# Side-chain replacements in a minibinder against a minor tail protein

The target is a minor tail protein from a marine sediment metagenome, possibly a single domain of it: MAKGDLTVFEEFALDIGSKLHQLDTDTHKLALIQTAAETGAVVATNASPTWGDFSAAEVASGNGYATGGETVASTALTEAAGVAKFDGADVTWSQNASGFTNARSAILYSSTATSSNAICYVDLGSSNVSLQDGDITVAWNASGILTITVS

The starting design was a 72-residue minibinder: RRRRAATPEQRARILRAFAESQLPDLFPEPEADEDYVDGRWKIDLDGEPLWLRIYLDPKTRTLRFELYDDDD

Backbone model:
């Protein structure tokens, strides 16, 4: 697992089929947590990933970080040439001298889903990431957050 | 159940339903096959009963939809 890697929870496939996500209309939030990727609940095989599984490890609120994270702007589900894509704007937290110092991963979740079901996690690297040291941006892949195909 | 390759028309319909948040409307009966980590649901595609499998390809961050014949 490397800095910047995005891993979709395996349960997301079941959650889609169980009608727990409306990717085109849900509000999606990206939140920062102290737990490293591939540790504890931050694993692809989490059987029931919801924001509640991670919120105890959320970075300190205030000073540039709002509890629950930032809304991912302009999320859209589009289709072209037989491939659907879920995408959204990059998310940035602005540097703050009193901000959190200890982010290790980010959780993308649907805040409007009844259980706030989580979609994926992003590895922020092997060291604590501090808002005191500069802006923090999570940038999505050019091909989108994830893709959908039919075989 | 035998896997069935989606026709171009079926592929477009499933992707369009997904993209337009109409995927729940493809599930005329609320069934799930609990033998899989992902899921399979019975759907009706223009009067043809099929099973839809939804799973994650772990290498590519791609959610894959596959069709299977009803095994009756």
């Amino acid at each position: 697992m490397a800095k910047g890697d995005l891993t979709v929870f395996e349960e997301f496939a079941l959650d889609i089929g169980s009608k727990l996500h409306q990717l085109d209309t849900d509000t999606h939030k990206l939140a920062l947590i102290q737990t490293a990727a591939e540790t504890g609940a931050v694993v692809a095989t989490n059987a029931s990933p919801t924001w509640g599984d991670f919120s105890a490890a959320e970075v300190a609120s205030g000073n540039g970080y709002a509890t629950g994270g930032e809304t991912v702007a302009s999320t859209a589900l589009t289709e072209a040439a037989g491939v659907a894509k879920f995408d959204g704007a990059d998310v940035t937290w602005s540097q703050n001298a009193s901000g959190f110092t200890n982010a290790r991963s980010a959780i993308l979740y649907s805040s409007t889903a009844t259980s706030s079901n989580a979609i994926c996690y992003v590895d922020l690297g092997s060291s604590n990431v501090s808002l005191q040291d500069g802006d923090i941006t999570v940038a999505w892949n050019a091909s989108g957050i994830l893709t959908i195909t039919v075989s | 159940r035998r896997r069935r390759a989606a026709t171009p028309e079926q592929r477009a319909r499933i992707l369009r339903a997904f993209a337009e948040s109409q995927l729940p409307d493809l599930f005329p009966e609320p069934e799930a096959d609990e033998d899989y980590v992902d899921g399979r649901w019975k759907i009706d595609l223009d009067g043809e009963p099929l099973w839809l499998r939804i799973y994650l390809d772990p290498k590519t961050r791609t959610l894959r939809f596959e069709l299977y014949d009803d095994d009756d």

The site combined the target's C-terminal strand (I145 to S151), a helix carrying A13, L14, I16 and G17, the loop from K19 to D24, and a neighboring strand bearing L77 and E79. The binder's third strand paired with the C-terminal strand through backbone hydrogen bonds. Its first helix lay over target L77, I148 and V150, while its other strands faced the target helix.

All structures and outcomes here were computed by modelling, and none was measured.

## First contacts on the helices and strands

The first design was L15->M. Binder L15, in the first helix, touched target E79, G82, V83 and I148 to V150. The design ranked lower than the start, and the model could not place it reliably. Methionine is also hydrophobic, but its flexible, unbranched chain may have filled this space less well.

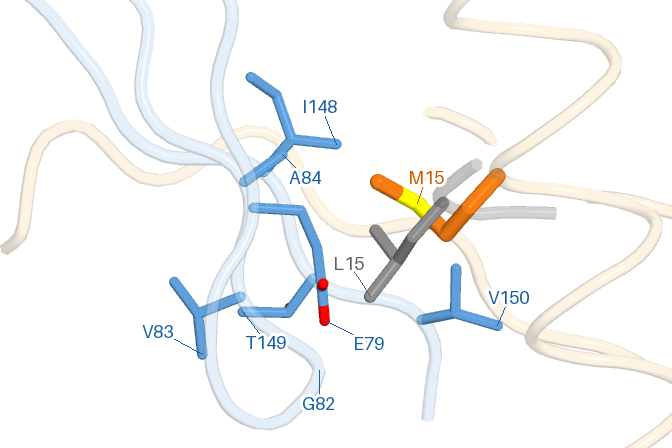
L15->M near target E79, V83, I148 and V150, with the old side chain in gray, the new one in orange and target residues in blue. Each close-up shows one of several predicted models, with close polar atoms joined by dashes; only those that persist from model to model count as bonds in the text.

F65->Y altered a ring on the binder's third strand that rested against target I148 and V150. Predicted affinity was essentially unchanged, and the starting design was kept. Tyrosine preserved both contacts and the backbone bonds to target T149 and S151, so there was apparently room for a hydroxyl but little use for it.

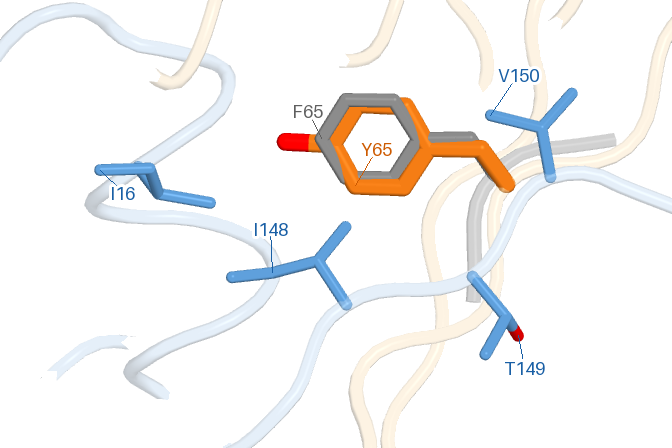
F65->Y beside target I16, I148 and V150.

In the binder's second helix, P24->E replaced a proline lying against target K19. The calculation favored it, and it became the best design so far. Glutamate still touched K19, and binder Y36 gained contact with target L14. A negative charge near lysine may have helped, as may restoring a backbone NH to the helix, though no salt bridge appeared.

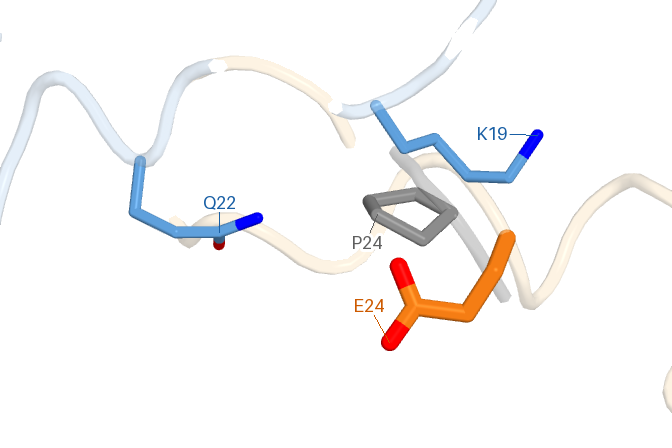
P24->E near target K19 and Q22.

## The face toward the target helix

I54->L + Y55->R changed the second strand, where binder I54 contacted target A13 and I16, and binder Y55 only grazed A13. By the model, this design was far less likely to bind. No dependable complex emerged. Isoleucine and tyrosine both suit strands, so the binder's sheet may have suffered, but the two effects could not be separated.

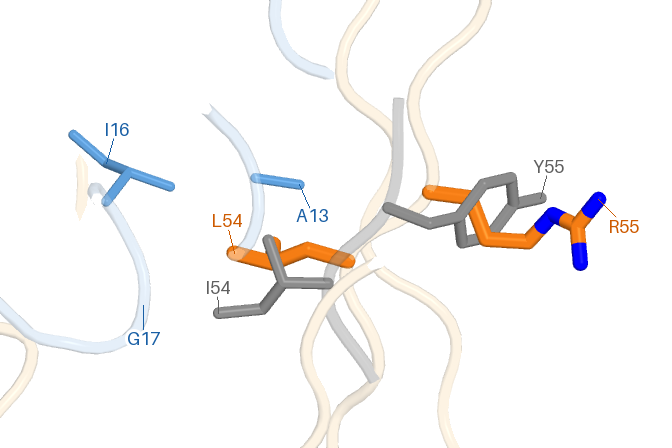
I54->L + Y55->R near target A13, I16 and G17.

L23->I + I54->V shortened the same isoleucine and altered binder L23, which lay at the edge of target I16. The pair ranked far lower. Binder I23 touched target K19, V54 reached only A13, and binder F18 lost target L77 and I148. Loosened hydrophobic packing was a plausible cause, although either replacement could have produced it.

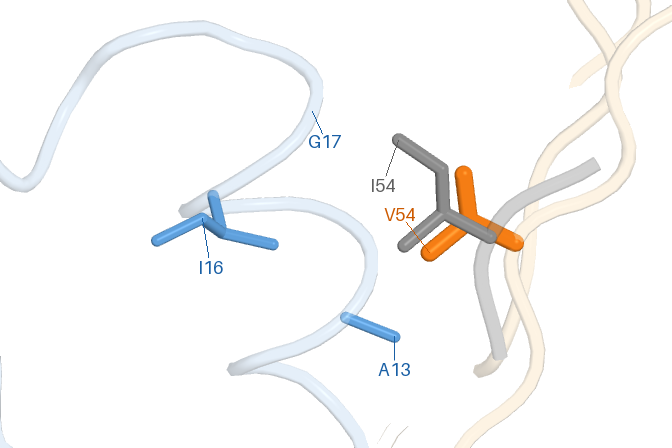
I54->V near target A13, I16 and G17.

## The hydrophobic patch and the paired strand

F18->L + E34->D came next. In the binder's first helix, F18 sat against target I16, L77 and I148, while binder E34, in a loop, formed a salt bridge with target K19. Predicted affinity was much higher, and this became the best design so far, with E24, L18 and D34 carried forward.

Binder L18 kept the ring's partners and added target L23, whereas D34 made no lasting contact. Binder R11 also gained a salt bridge with target E79, and binder L15 reached target A84. The smaller leucine may have let the helix seat better, but neither replacement was tested alone.

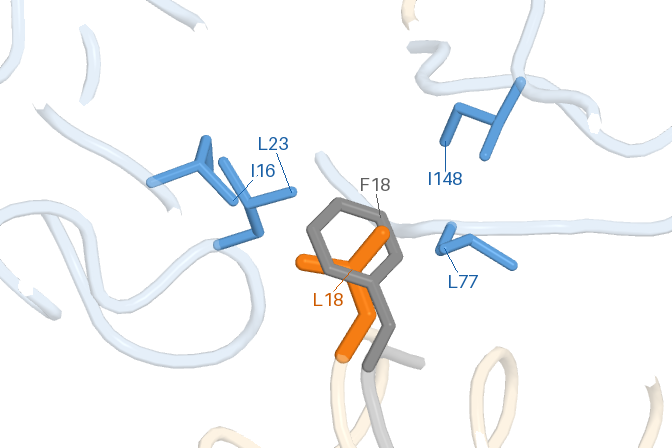
F18->L among target I16, L23, L77 and I148.

F65->W enlarged the binder ring that met target I148 and V150. This was computed to be strongly unfavorable, and the binder's position became uncertain. Since tyrosine had been tolerated, the likely problem was the width of tryptophan's fused rings, which could obstruct strand pairing.

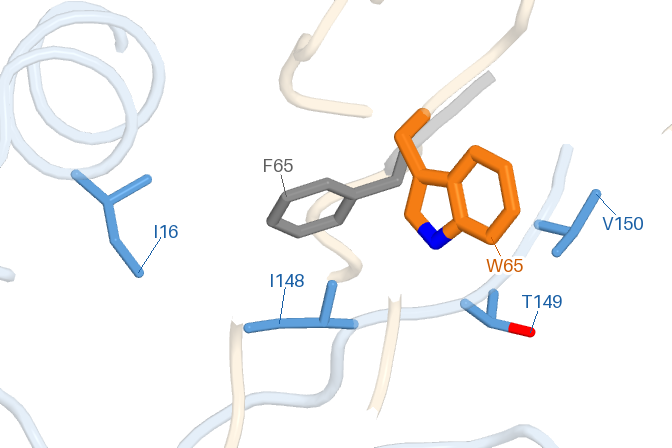
F65->W beside target I16, I148 and V150.

On the same strand, T62->Y replaced a binder threonine that leaned on target T149. The design ranked far below the best so far. Tyrosine contacted target T147 instead, binder R11 lost its bridge to target E79, and binder F27 lost its backbone hydrogen bond to target K19. Such distant changes suggested that the large ring had shifted the whole binder.

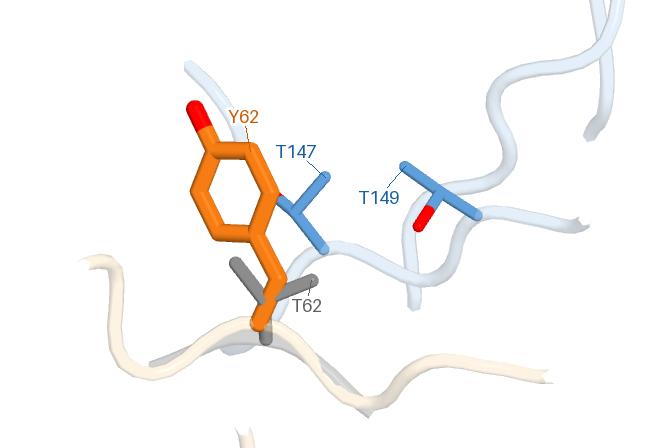
T62->Y beside target T147 and T149.

R61->F + L67->H changed both ends of that strand. Binder R61 touched target L6 and N141 and hydrogen-bonded to S143 and the backbone of G144, while binder L67 only brushed target S151. The calculation strongly disfavored the pair and gave no trustworthy placement. Phenylalanine cannot make arginine's side-chain hydrogen bonds, which made it the likelier cause, though histidine may have contributed.

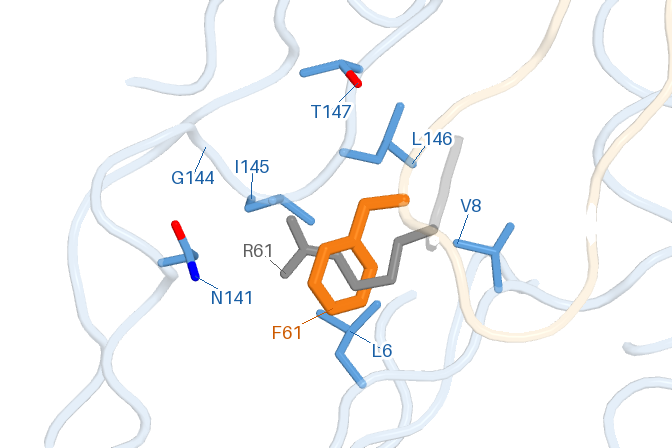
R61->F near target L6, N141, G144 and T147.

R64->L removed a binder side chain that hydrogen-bonded to target T149. The ranking hardly moved, and R64 was retained. Leucine made only glancing contact with T149, while binder L63 gained target I148 and binder A6 gained a backbone bond to target S151. The arginine's bond apparently added little, or these gains offset its loss.

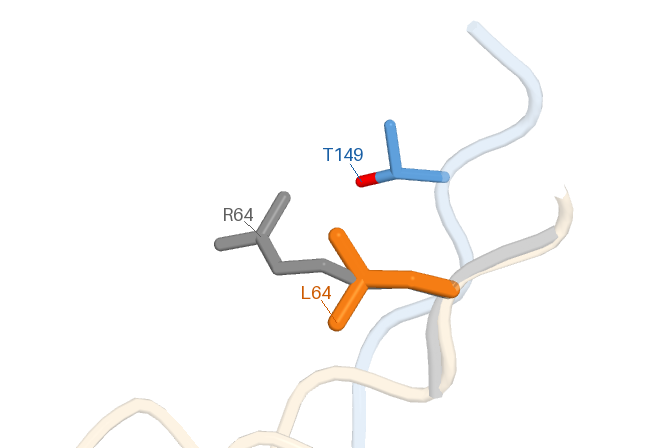
R64->L beside target T149.

## Around target L14, V150 and L77

In W41->L + I54->M, the old binder residues both faced the target helix: W41, on the first strand, covered L14 and G17, and I54 met A13. Predicted affinity fell steeply, and the model settled on no reliable arrangement. Glycine leaves a helix surface open for a broad ring, which leucine would cover poorly, but methionine's share in the loss was unknown.

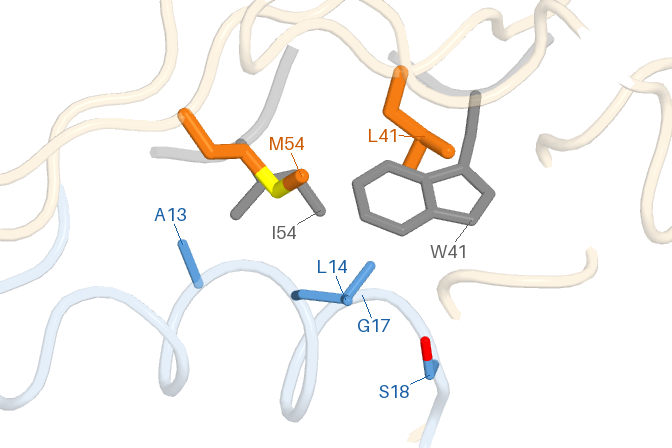
W41->L + I54->M near target A13, L14 and G17.

I14->V + L23->A trimmed binder I14, which touched target V150, and binder L23, which touched target I16 and K19. The model judged the design much less likely to bind. Valine kept V150, but alanine had no stable partner. Binder L15 lost target V150, and binder L18 and A19 formed backbone bonds with target L23. Removing hydrophobic bulk had apparently let the first helix slip.

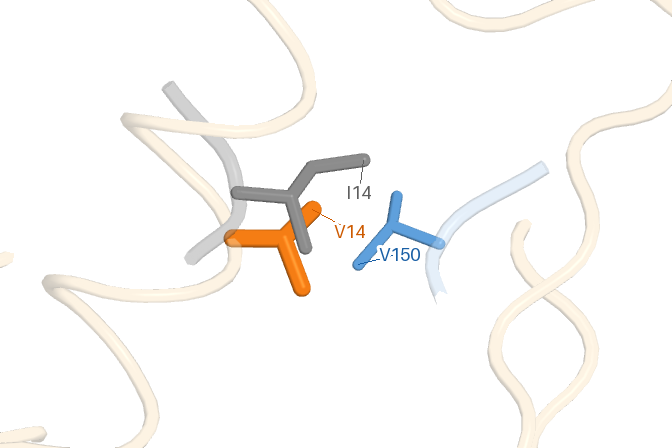
I14->V beside target V150.

A19->I enlarged a residue of the binder's first helix that rested on target L77. It ranked lower. Isoleucine reached target E79 as well, but the bridge from binder R11 to E79 disappeared, as did the contacts of binder L15 with target A84 and binder L18 with target L23. The added bulk probably crowded the helix out of position.

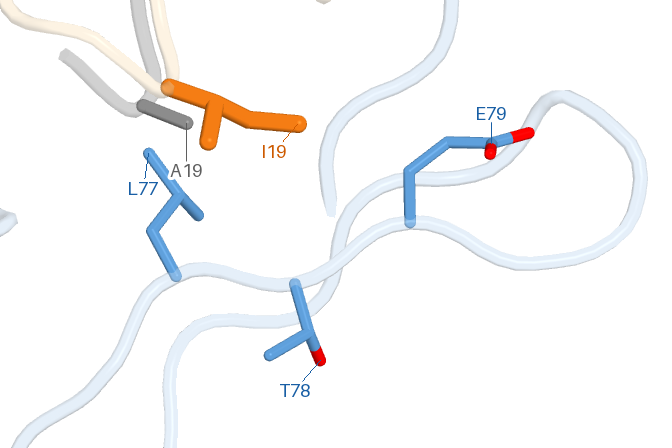
A19->I near target L77, T78 and E79.

W41->N replaced only the binder tryptophan over target L14 and G17. This was computed to be highly unfavorable. Asparagine made no persistent contact, and binder Y36 also lost target L14. Because the replacement stood alone, it supported the inference that this stretch of helix needed broad hydrophobic cover.

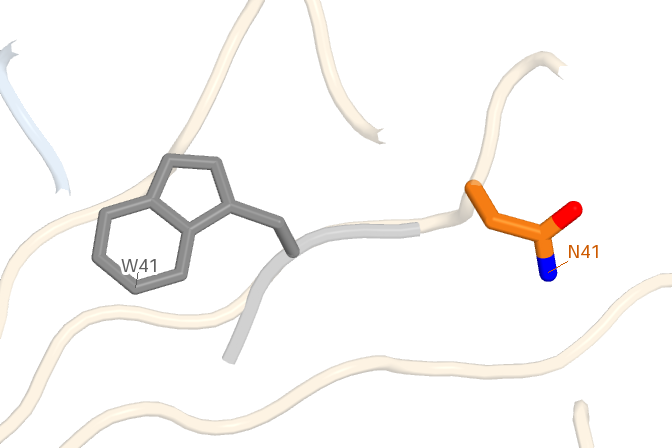
W41->N, with the old binder laid onto the new pose and no target residue close enough to be drawn.

## The edges of the site

A5->F + R64->A paired a change in the binder's N-terminal loop, where A5 skimmed target S151, with removal of the arginine bonded to target T149. The calculation showed no clear preference, and the best design so far stood. Both new side chains made only marginal contact. As with leucine at position 64, the hydrogen bond seemed dispensable.

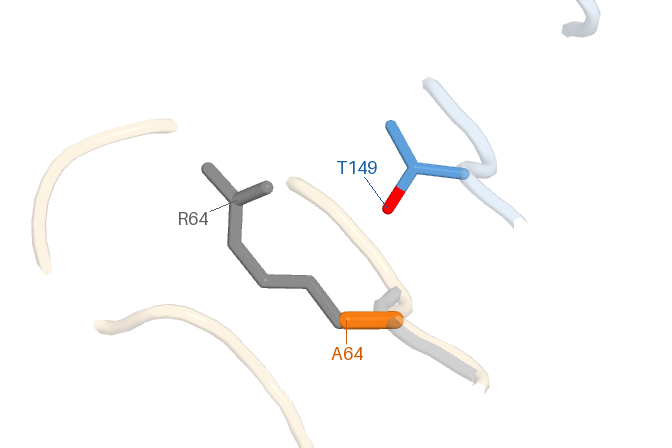
R64->A beside target T149.

A19->L + E24->A replaced the binder alanine on target L77 and the binder glutamate, by then only loosely touching target K19. Predicted affinity was lower. Leucine spread across target L77, T78 and E79, while A24 stayed marginal. As with isoleucine at position 19, binder R11 lost target E79 and binder L15 lost target A84. Crowding was again plausible, though the missing glutamate could also have mattered.

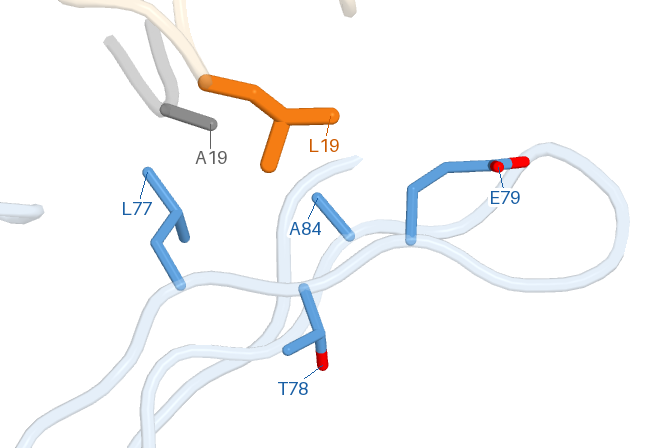
A19->L near target L77, T78, E79 and A84.

S21->G + E24->A removed that glutamate together with a binder loop serine that hydrogen-bonded to target Q22 and D24. The pair was disfavored. Glycine scarcely reached Q22, and although A24 touched target K19, binder L23 and F27 lost contacts with that lysine. Lost hydrogen bonds and a more flexible loop offered a possible explanation, without separating the two replacements.

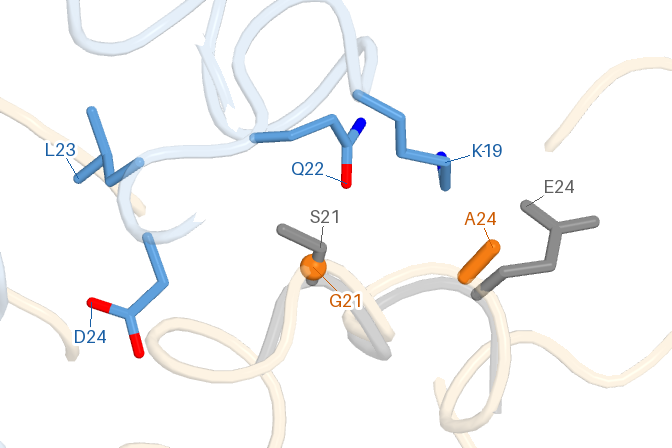
S21->G + E24->A near target K19, Q22 and D24.

I14->L + S21->L changed the binder isoleucine on target V150 and the serine bonded to target Q22 and D24. The design ranked far lower and could not be docked with confidence. Leucine at position 21 put nonpolar bulk against polar partners, while the different branching at position 14 may have disturbed helix packing.

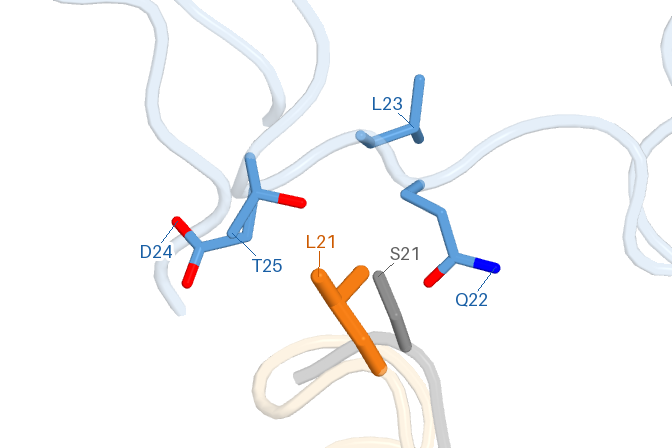
S21->L near target Q22, L23 and D24.

A6->K + P28->N involved two peripheral binder loop residues, A6 just reaching target V150 and S151, and P28 just reaching target K19. By the model, binding became far less likely. Neither new residue held a contact, and binder R11, L18 and L23 lost target E79, L23 and I16, respectively. The slight original contacts did not explain so large a loss, and altered loop shape was only a possibility.

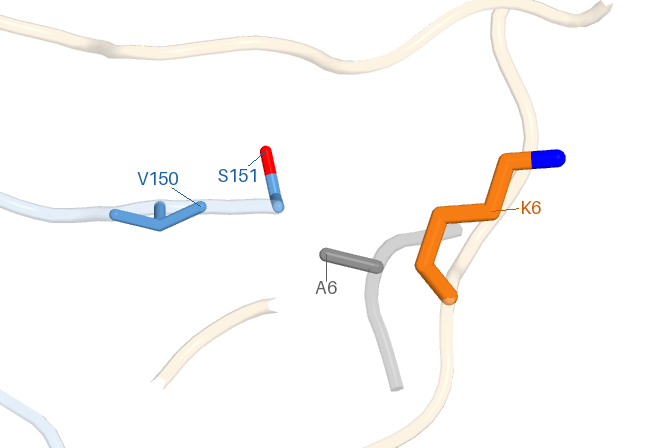
A6->K near target V150 and S151.

## The resulting interface

The best design overall carried P24->E + F18->L + E34->D. It ranked far above the start and had a confidently predicted interface: RRRRAATPEQRARILRALAESQLEDLFPEPEADDDYVDGRWKIDLDGEPLWLRIYLDPKTRTLRFELYDDDD

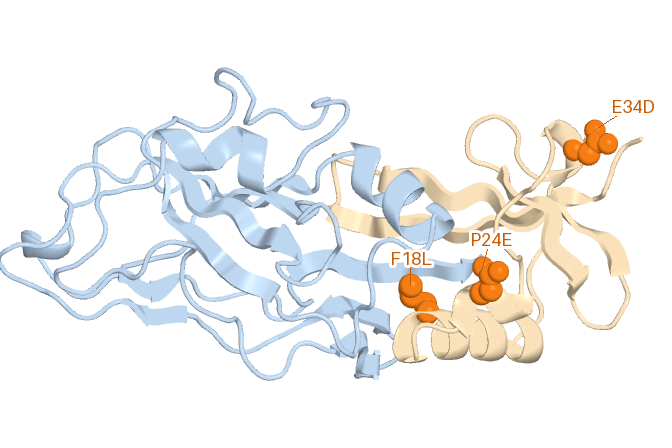
The whole final complex, with the target in pale blue, the binder in pale orange and the side chains that differ from the start as orange spheres.

The predictions favored a binder that paired a strand with target T147 to S151 and covered the adjoining hydrophobic surface with closely fitted side chains. On that strand, binder L63 met target F12, A13 and I16, position 62 suited threonine over tyrosine, and position 65 accepted phenylalanine or tyrosine but not tryptophan. Position 64 was permissive. In the first helix, the favored set was I14 and L15 over target V150, L18 against target I16, L23, L77 and I148, and a small alanine at position 19, which left room for binder R11 to bridge to target E79.

Against the target helix, the calculation favored tryptophan at binder position 41, over target L14 and G17. Binder I54 and L23 appeared worth keeping, as did the hydrogen-bonding S21 and R61, although these were changed only in pairs. Glutamate was preferred to proline at binder position 24, near target K19. The main things the predictions argued against were extra bulk at binder positions 19, 62 and 65, loss of hydrophobic cover on the target helix, and removal of the polar side chains facing target Q22, D24 and S143.